# Nanobody substitutions against a Vibrio DUF1330 protein

The target is a DUF1330 domain-containing protein from Vibrio, possibly one domain of it: MYLFCRQSVQDYQVWQDFFRVSTVVYEEAGLILKNVWKGESNNVFIIFKVENVKVAKAFIKSPATEKHREKAGVLTNEMHFMEEI

The starting nanobody, numbered sequentially along the chain, is: QVQLVESGGGLVQAGDSLRLSCAASGLTLSDNAMGWFRQAPGREREFVASILNDRITNYGTDSVKGRFAISRDNAKNTMYLQMNSLKPEDTAVYYCAALDLSGPEGWKFYWGQGTQVTVSS

All structures and binding calls here come from prediction rather than measurement.

## Round 1

Met34Leu changes a CDR1 residue that grazes target Val21, and Phe109Leu replaces a CDR3 ring lying against target Asp17, Phe18 and Val21. The prediction for the pair: binding is up, making this the current lead.

Leu34 stays peripheral, while Leu109 keeps Asp17 and Phe18 but releases Val21. Binder Leu99 trades target His68 for Phe18. The smaller leucine may let CDR3 settle better, though neither substitution is isolated.

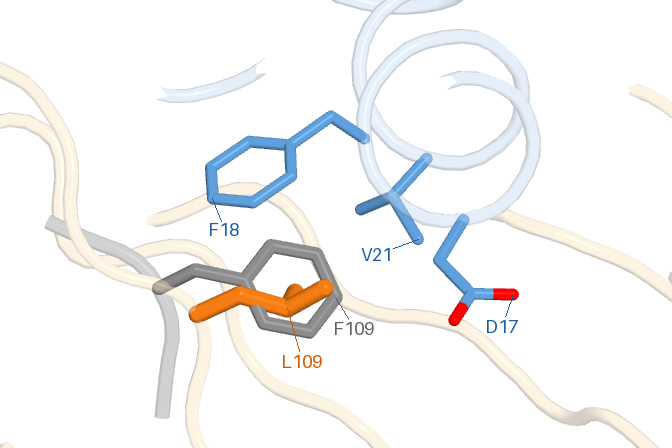
Phe109Leu beside target Asp17, Phe18 and Val21, with the old side chain gray, the new one orange and target residues blue. In every panel, a dashed line is a polar contact in that particular model; the text counts only contacts that most of the models share.

## Round 2

Tyr59Leu alters a CDR2 residue brushing target Arg20, and Leu109Val shortens the side chain on target Asp17 and Phe18. The predicted effect on binding is strongly unfavorable.

Leu59 has no stable contact, Val109 only skims target Val21, and binder Ile56 loses its packing. Valine may be too short here, although Tyr59Leu could also disturb CDR2.

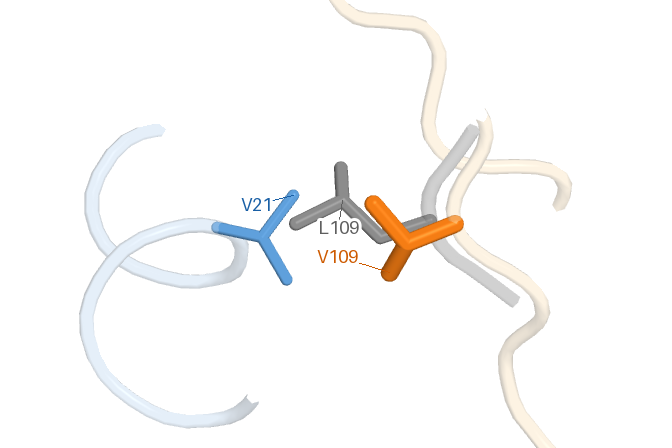
Leu109Val near target Val21, with the old binder laid onto the new pose.

## Round 3

Ser50Tyr, Leu52Phe and Pro104Ala come together. Ser50 sits against target Val24, Leu52 covers target Val24, Val25 and Glu28, and Pro104 makes a backbone hydrogen bond with target Lys67. The computed verdict is a large loss.

No reliable binding arrangement emerges. Two new rings could crowd the target helix, but there are no contacts to confirm that.

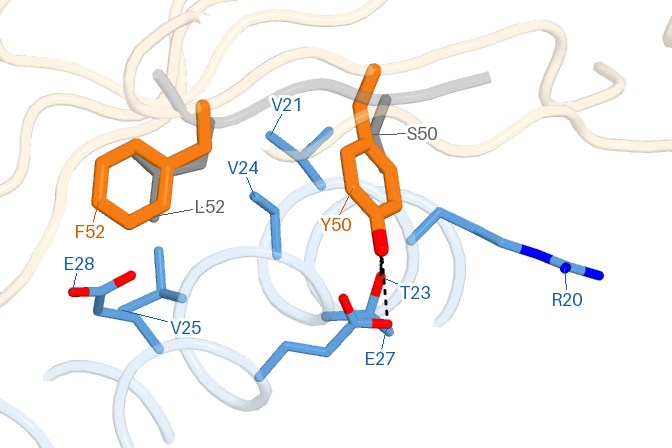
Ser50Tyr and Leu52Phe with target Arg20, Val21, Thr23, Val24, Val25, Glu27 and Glu28.

## Round 4

Leu52Phe, over target Val24, Val25 and Glu28, joins Leu99Ile and Leu109Gly. Leu99 touches target Phe18, Val21 and Ser22, and Leu109 touches Asp17 and Phe18. In the model, the set appears to compromise binding severely.

Phe52 keeps the same partners, Ile99 loses Ser22, and Gly109 makes no lasting contact. Binder Pro104 also loses its hydrogen bond. Stripping the side chain from 109 plausibly leaves a gap beside Phe18.

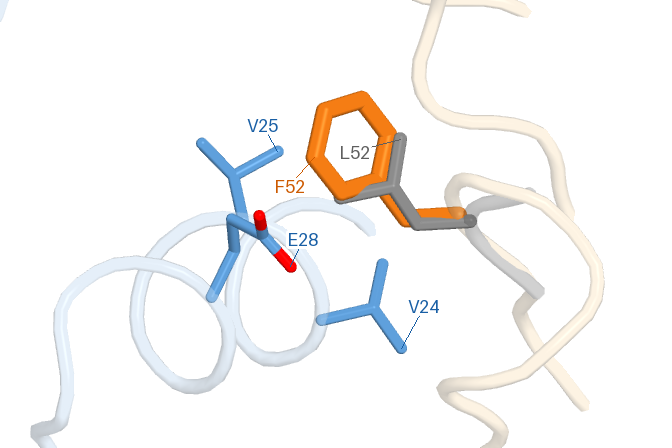
Leu52Phe against target Val24, Val25 and Glu28.

## Round 5

Ser50Arg puts a long, charged side chain where serine meets target Val24. Should the binder carry it, affinity is predicted to fall sharply.

Arg50 lies across target Arg20, Val21, Thr23 and Val24, hydrogen bonding to Thr23 and the Arg20 backbone. Meanwhile, binder Asn58 loses its bond to Thr23, and binder Phe37 leaves target Asp17. Burying a positive charge near Arg20 probably costs more than the added contacts return.

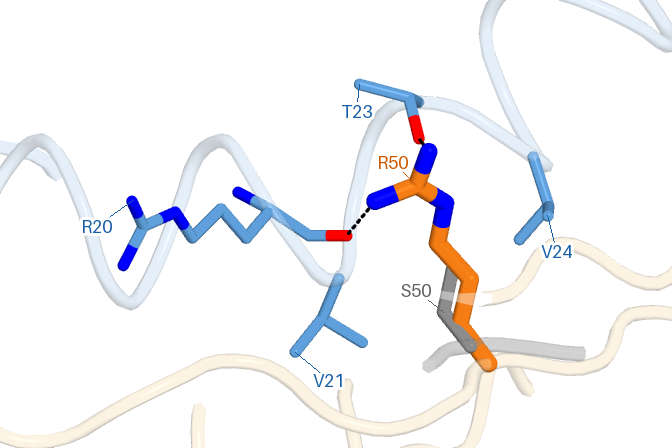
Ser50Arg among target Arg20, Val21, Thr23 and Val24.

## Round 6

Ala33Leu enlarges a residue just reaching target Val21, Val24 and Val25, while Leu52Arg replaces the leucine on Val24, Val25 and Glu28. Here the call is that predicted binding is far down.

The model cannot place this binder with confidence. Arginine could in principle pair with Glu28, but extra bulk and charge may fit poorly over the valines.

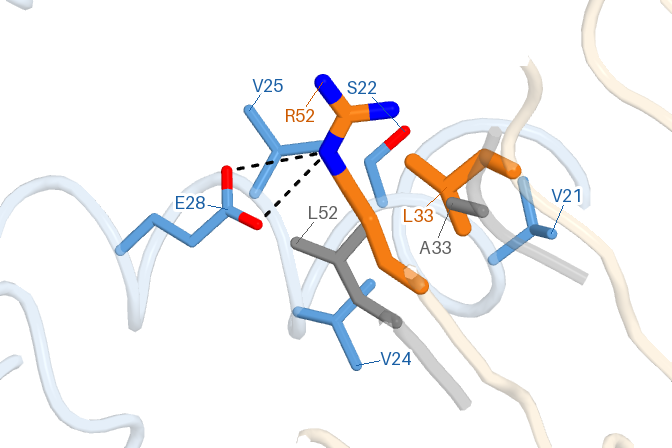
Leu52Arg and Ala33Leu with target Val21, Ser22, Val24, Val25 and Glu28.

## Round 7

Trp107Gln replaces a CDR3 ring resting on target Val25 and His68. Its modelled effect on binding is favorable, and it joins the current lead.

Gln107 packs against target Lys67 and His68 and hydrogen bonds to the histidine. A slim, polar amide seems to suit this polar patch. The gain comes even though binder Leu99 leaves target Val21 and Ser22, and Pro104 loses its bond to Lys67.

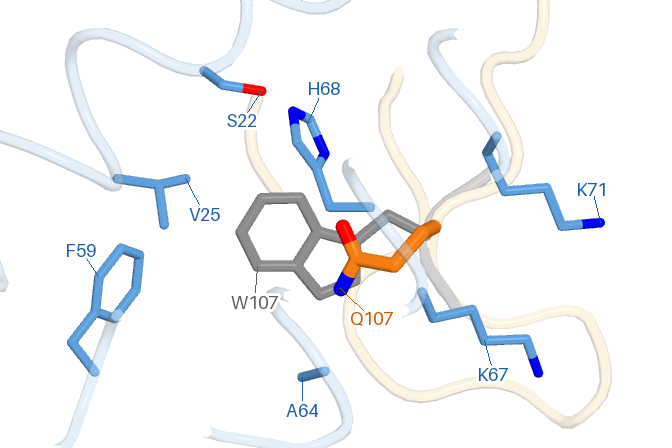
Trp107Gln with target Ser22, Val25, Phe59, Ala64, Lys67, His68 and Lys71.

## Round 8

Leu52Phe, Leu99Asp and Leu109Ile change three leucines, which respectively contact target Val24, Val25 and Glu28; Phe18; and Asp17 and Phe18. The predicted verdict is a heavy loss.

Phe52 and Ile109 keep their partners, and Asp99 adds hydrogen bonds to target Ser22 and His68. However, binder Gln107 loses its packing on Lys67 and His68. A partly buried carboxylate beside Phe18 is one plausible cause.

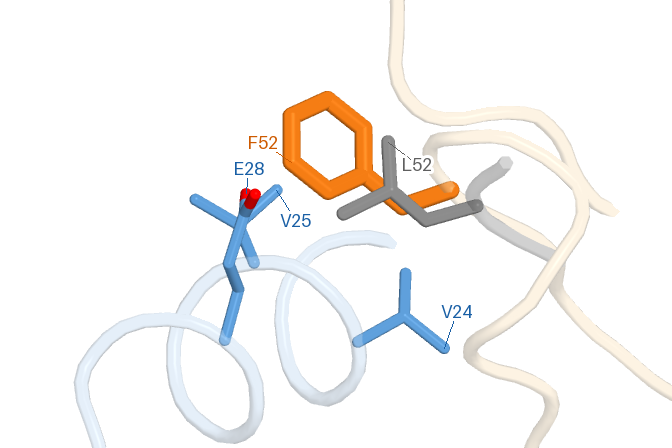
Leu52Phe beside target Val24, Val25 and Glu28.

## Round 9

Thr57Ile changes a residue at the fringe of target Val24. Leu99Asn and Leu109Asn replace both leucines on target Phe18, the latter also touching Asp17. Together they appear to damage predicted binding badly.

No trustworthy complex forms in the model. Amides are likely poor replacements for the hydrophobic cover on Phe18, though the three effects cannot be separated.

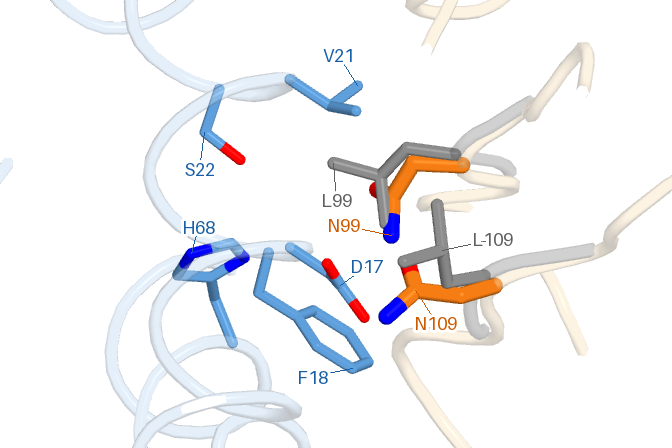
Leu109Asn and Leu99Asn, laid onto the earlier design's pose, with target Asp17, Phe18, Val21, Ser22 and His68.

## Round 10

Leu29Val trims a CDR1 residue with no consistent target contact. With it, affinity is expected to hold about steady, so the current lead stays.

Val29 likewise stays off the target. Binder Asn53 loses a hydrogen bond to target Glu28, apparently at little cost.

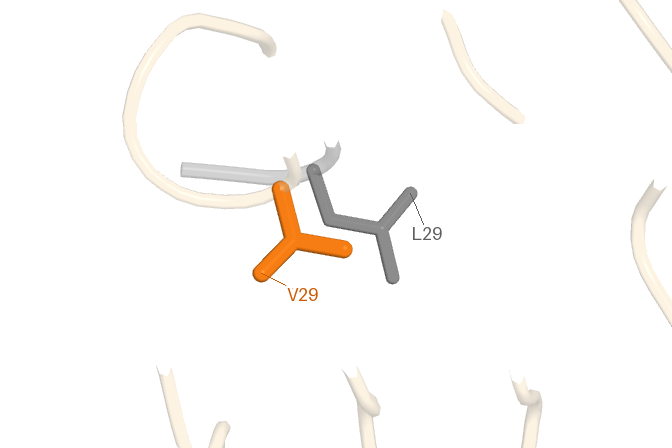
Leu29Val, with no target residue close enough to be drawn.

## Round 11

Leu52Phe and Ile56Leu alter the residues sharing target Val24 and Glu28, with Leu52 also on Val25 and Ile56 on Glu27. Gly106Ser changes one skimming target Lys67 and Lys71. The call: predicted binding is essentially flat, and the current lead is unchanged.

All three keep their partners. Phenylalanine thus looks tolerable at 52, which suggests that its companions caused the losses in rounds 3, 4 and 8.

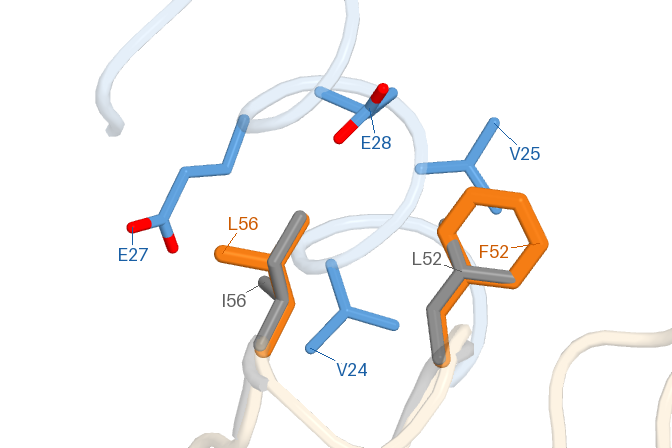
Leu52Phe and Ile56Leu over target Val24, Val25, Glu27 and Glu28.

## Round 12

Ile51Leu, Asn58Val and Gln107Leu are combined. Ile51 grazes target Val24, Asn58 hydrogen bonds to target Thr23, and Gln107 meets target Lys67 and hydrogen bonds to His68. The computed effect on binding is very unfavorable.

Leu51 remains marginal, Val58 rests on Thr23 and Val24, and Leu107 on Lys67 and His68. Neither of those last two side chains can hydrogen bond, which may explain the drop.

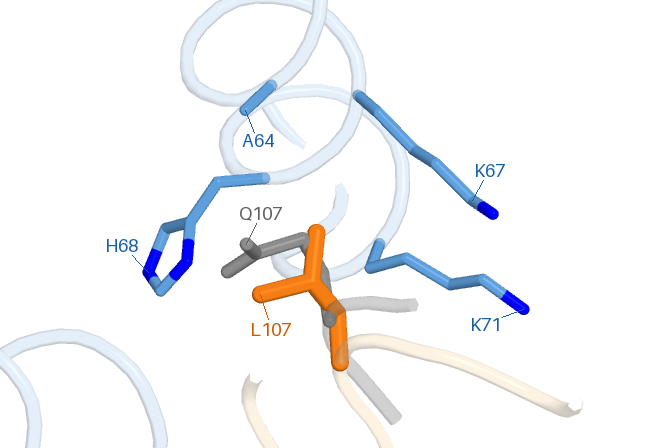
Gln107Leu with target Ala64, Lys67, His68 and Lys71.

## Round 13

Asn58Phe replaces the hydrogen-bond partner of target Thr23. Pro104Ala and Gly106Val change loop residues lightly touching target Lys67 and, for Gly106, Lys71. The modelled verdict is a major loss.

Phe58 leans on Thr23 without the bond, and the loop contacts stay faint. Position 58 may prefer a polar group, or replacing proline and glycine may disturb the shape of CDR3.

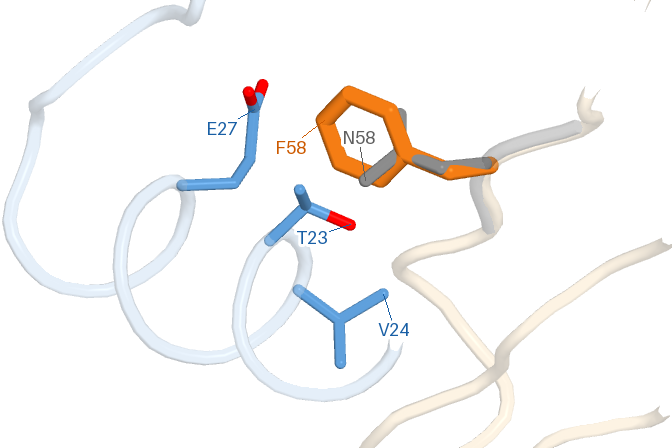
Asn58Phe near target Thr23, Val24 and Glu27.

## Round 14

Leu29Val and Lys108Asn change residues without steady target contacts, and Asn58Glu changes the one bonded to target Thr23. The trio appears to boost predicted binding and becomes the current lead.

Asn108 hydrogen bonds to target Lys71, and binder Leu99 regains target His68. Val29 remains remote, while Glu58 gives up the Thr23 bond and sits near the like-charged target Glu27. Exchanging a positive charge for an amide near Lys71 is the most appealing explanation, but it is not tested alone. Evidently the Thr23 bond is dispensable here.

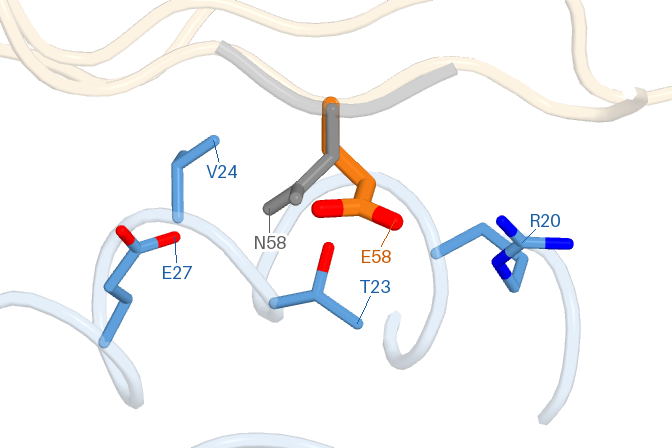
Asn58Glu with target Arg20, Thr23, Val24 and Glu27.

## Round 15

Leu101Met changes a contact with target Val25, and Gln107Leu replaces the glutamine now against target Ala64, Lys67 and His68. With both, affinity is predicted to fall steeply.

Met101 keeps Val25, but Leu107 holds only His68. In CDR2, binder Arg55 takes over target Val24 and Glu27 as Ile56 loses its packing. Leucine may suit the polar patch poorly, though methionine could contribute.

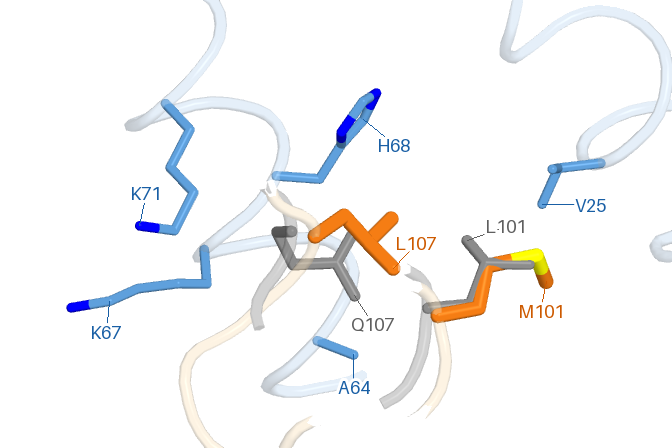
Gln107Leu and Leu101Met with target Val25, Ala64, Lys67, His68 and Lys71.

## Round 16

Leu52Trp enlarges the residue on target Val24, Val25 and Glu28, and Gln107Leu again replaces the contact with target Ala64, Lys67 and His68. The prediction: binding is down by a wide margin.

Trp52 keeps its partners and binder Arg55 gains a salt bridge to Glu28, but binder Ser50 leaves Val24 and Leu107 retains only His68. Gln107Leu recurs in large losses, which makes it suspect, although it never appears alone.

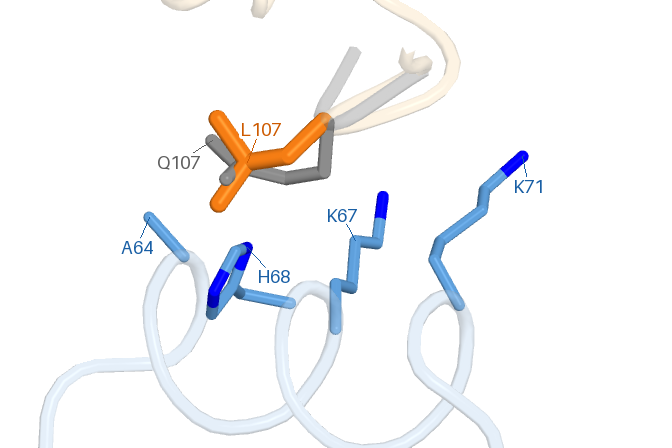
Gln107Leu beside target Ala64, Lys67, His68 and Lys71.

## Round 17

Leu52Ile reshapes the side chain on target Val24, Val25 and Glu28, and Leu99Arg replaces the one touching target Phe18 and His68. The predicted effect on binding is unfavorable.

Ile52 keeps its contacts. Arg99 hydrogen bonds to target Ser22 and His68 but leaves Phe18. As with aspartate, new polar bonds may not repay the loss of leucine.

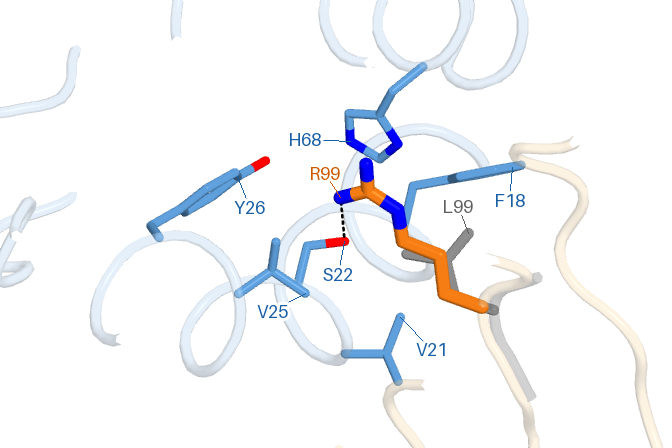
Leu99Arg among target Phe18, Val21, Ser22, Val25, Tyr26 and His68.

## The final design and what the target wants

The best design is that of round 14, carrying Leu29Val, Met34Leu, Asn58Glu, Trp107Gln, Lys108Asn and Phe109Leu. It is predicted to bind far better than the start, with a confidently modelled interface.

Its sequence is: QVQLVESGGGLVQAGDSLRLSCAASGLTVSDNALGWFRQAPGREREFVASILNDRITEYGTDSVKGRFAISRDNAKNTMYLQMNSLKPEDTAVYYCAALDLSGPEGQNLYWGQGTQVTVSS

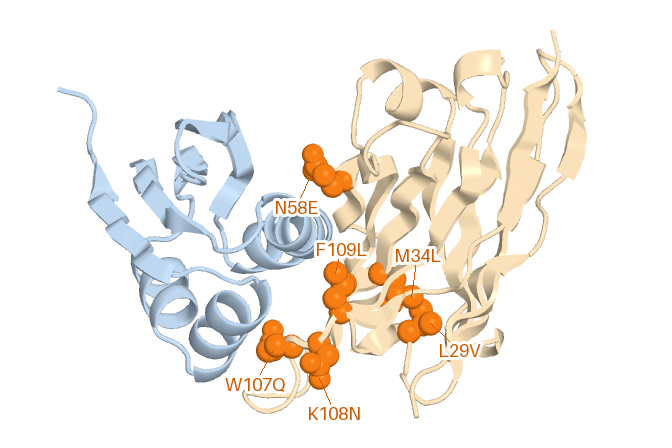
The final complex, with the target pale blue, the binder pale orange and side chains that differ from the start as orange spheres.

The predictions favor moderately sized hydrophobic side chains along the target's helical surface: binder Leu99 and Leu109 on Phe18, Leu101 on Val25, and Leu52 and Ile56 around Val24 and Glu28. Phenylalanine at 52 and leucine at 56 look acceptable together. The framework contributes through Phe37 on target Asp17 and Val21, Phe47 on Arg20, Trp111 on Asp17, and a salt bridge from Arg45 to Asp17, although none of these positions is varied.

Near target Lys67, His68 and Lys71, the predictions favor neutral amides, clearly for Gln107 and more tentatively for Asn108. They also favor a small residue at binder position 50 and perhaps a polar one at 58.

The clearest thing to avoid is arginine at 50. Combined substitutions also argue against polar or charged residues at 99, shortened or polar ones at 109, and leucine at 107. Extra hydrogen bonds alone are no guarantee of better predicted binding.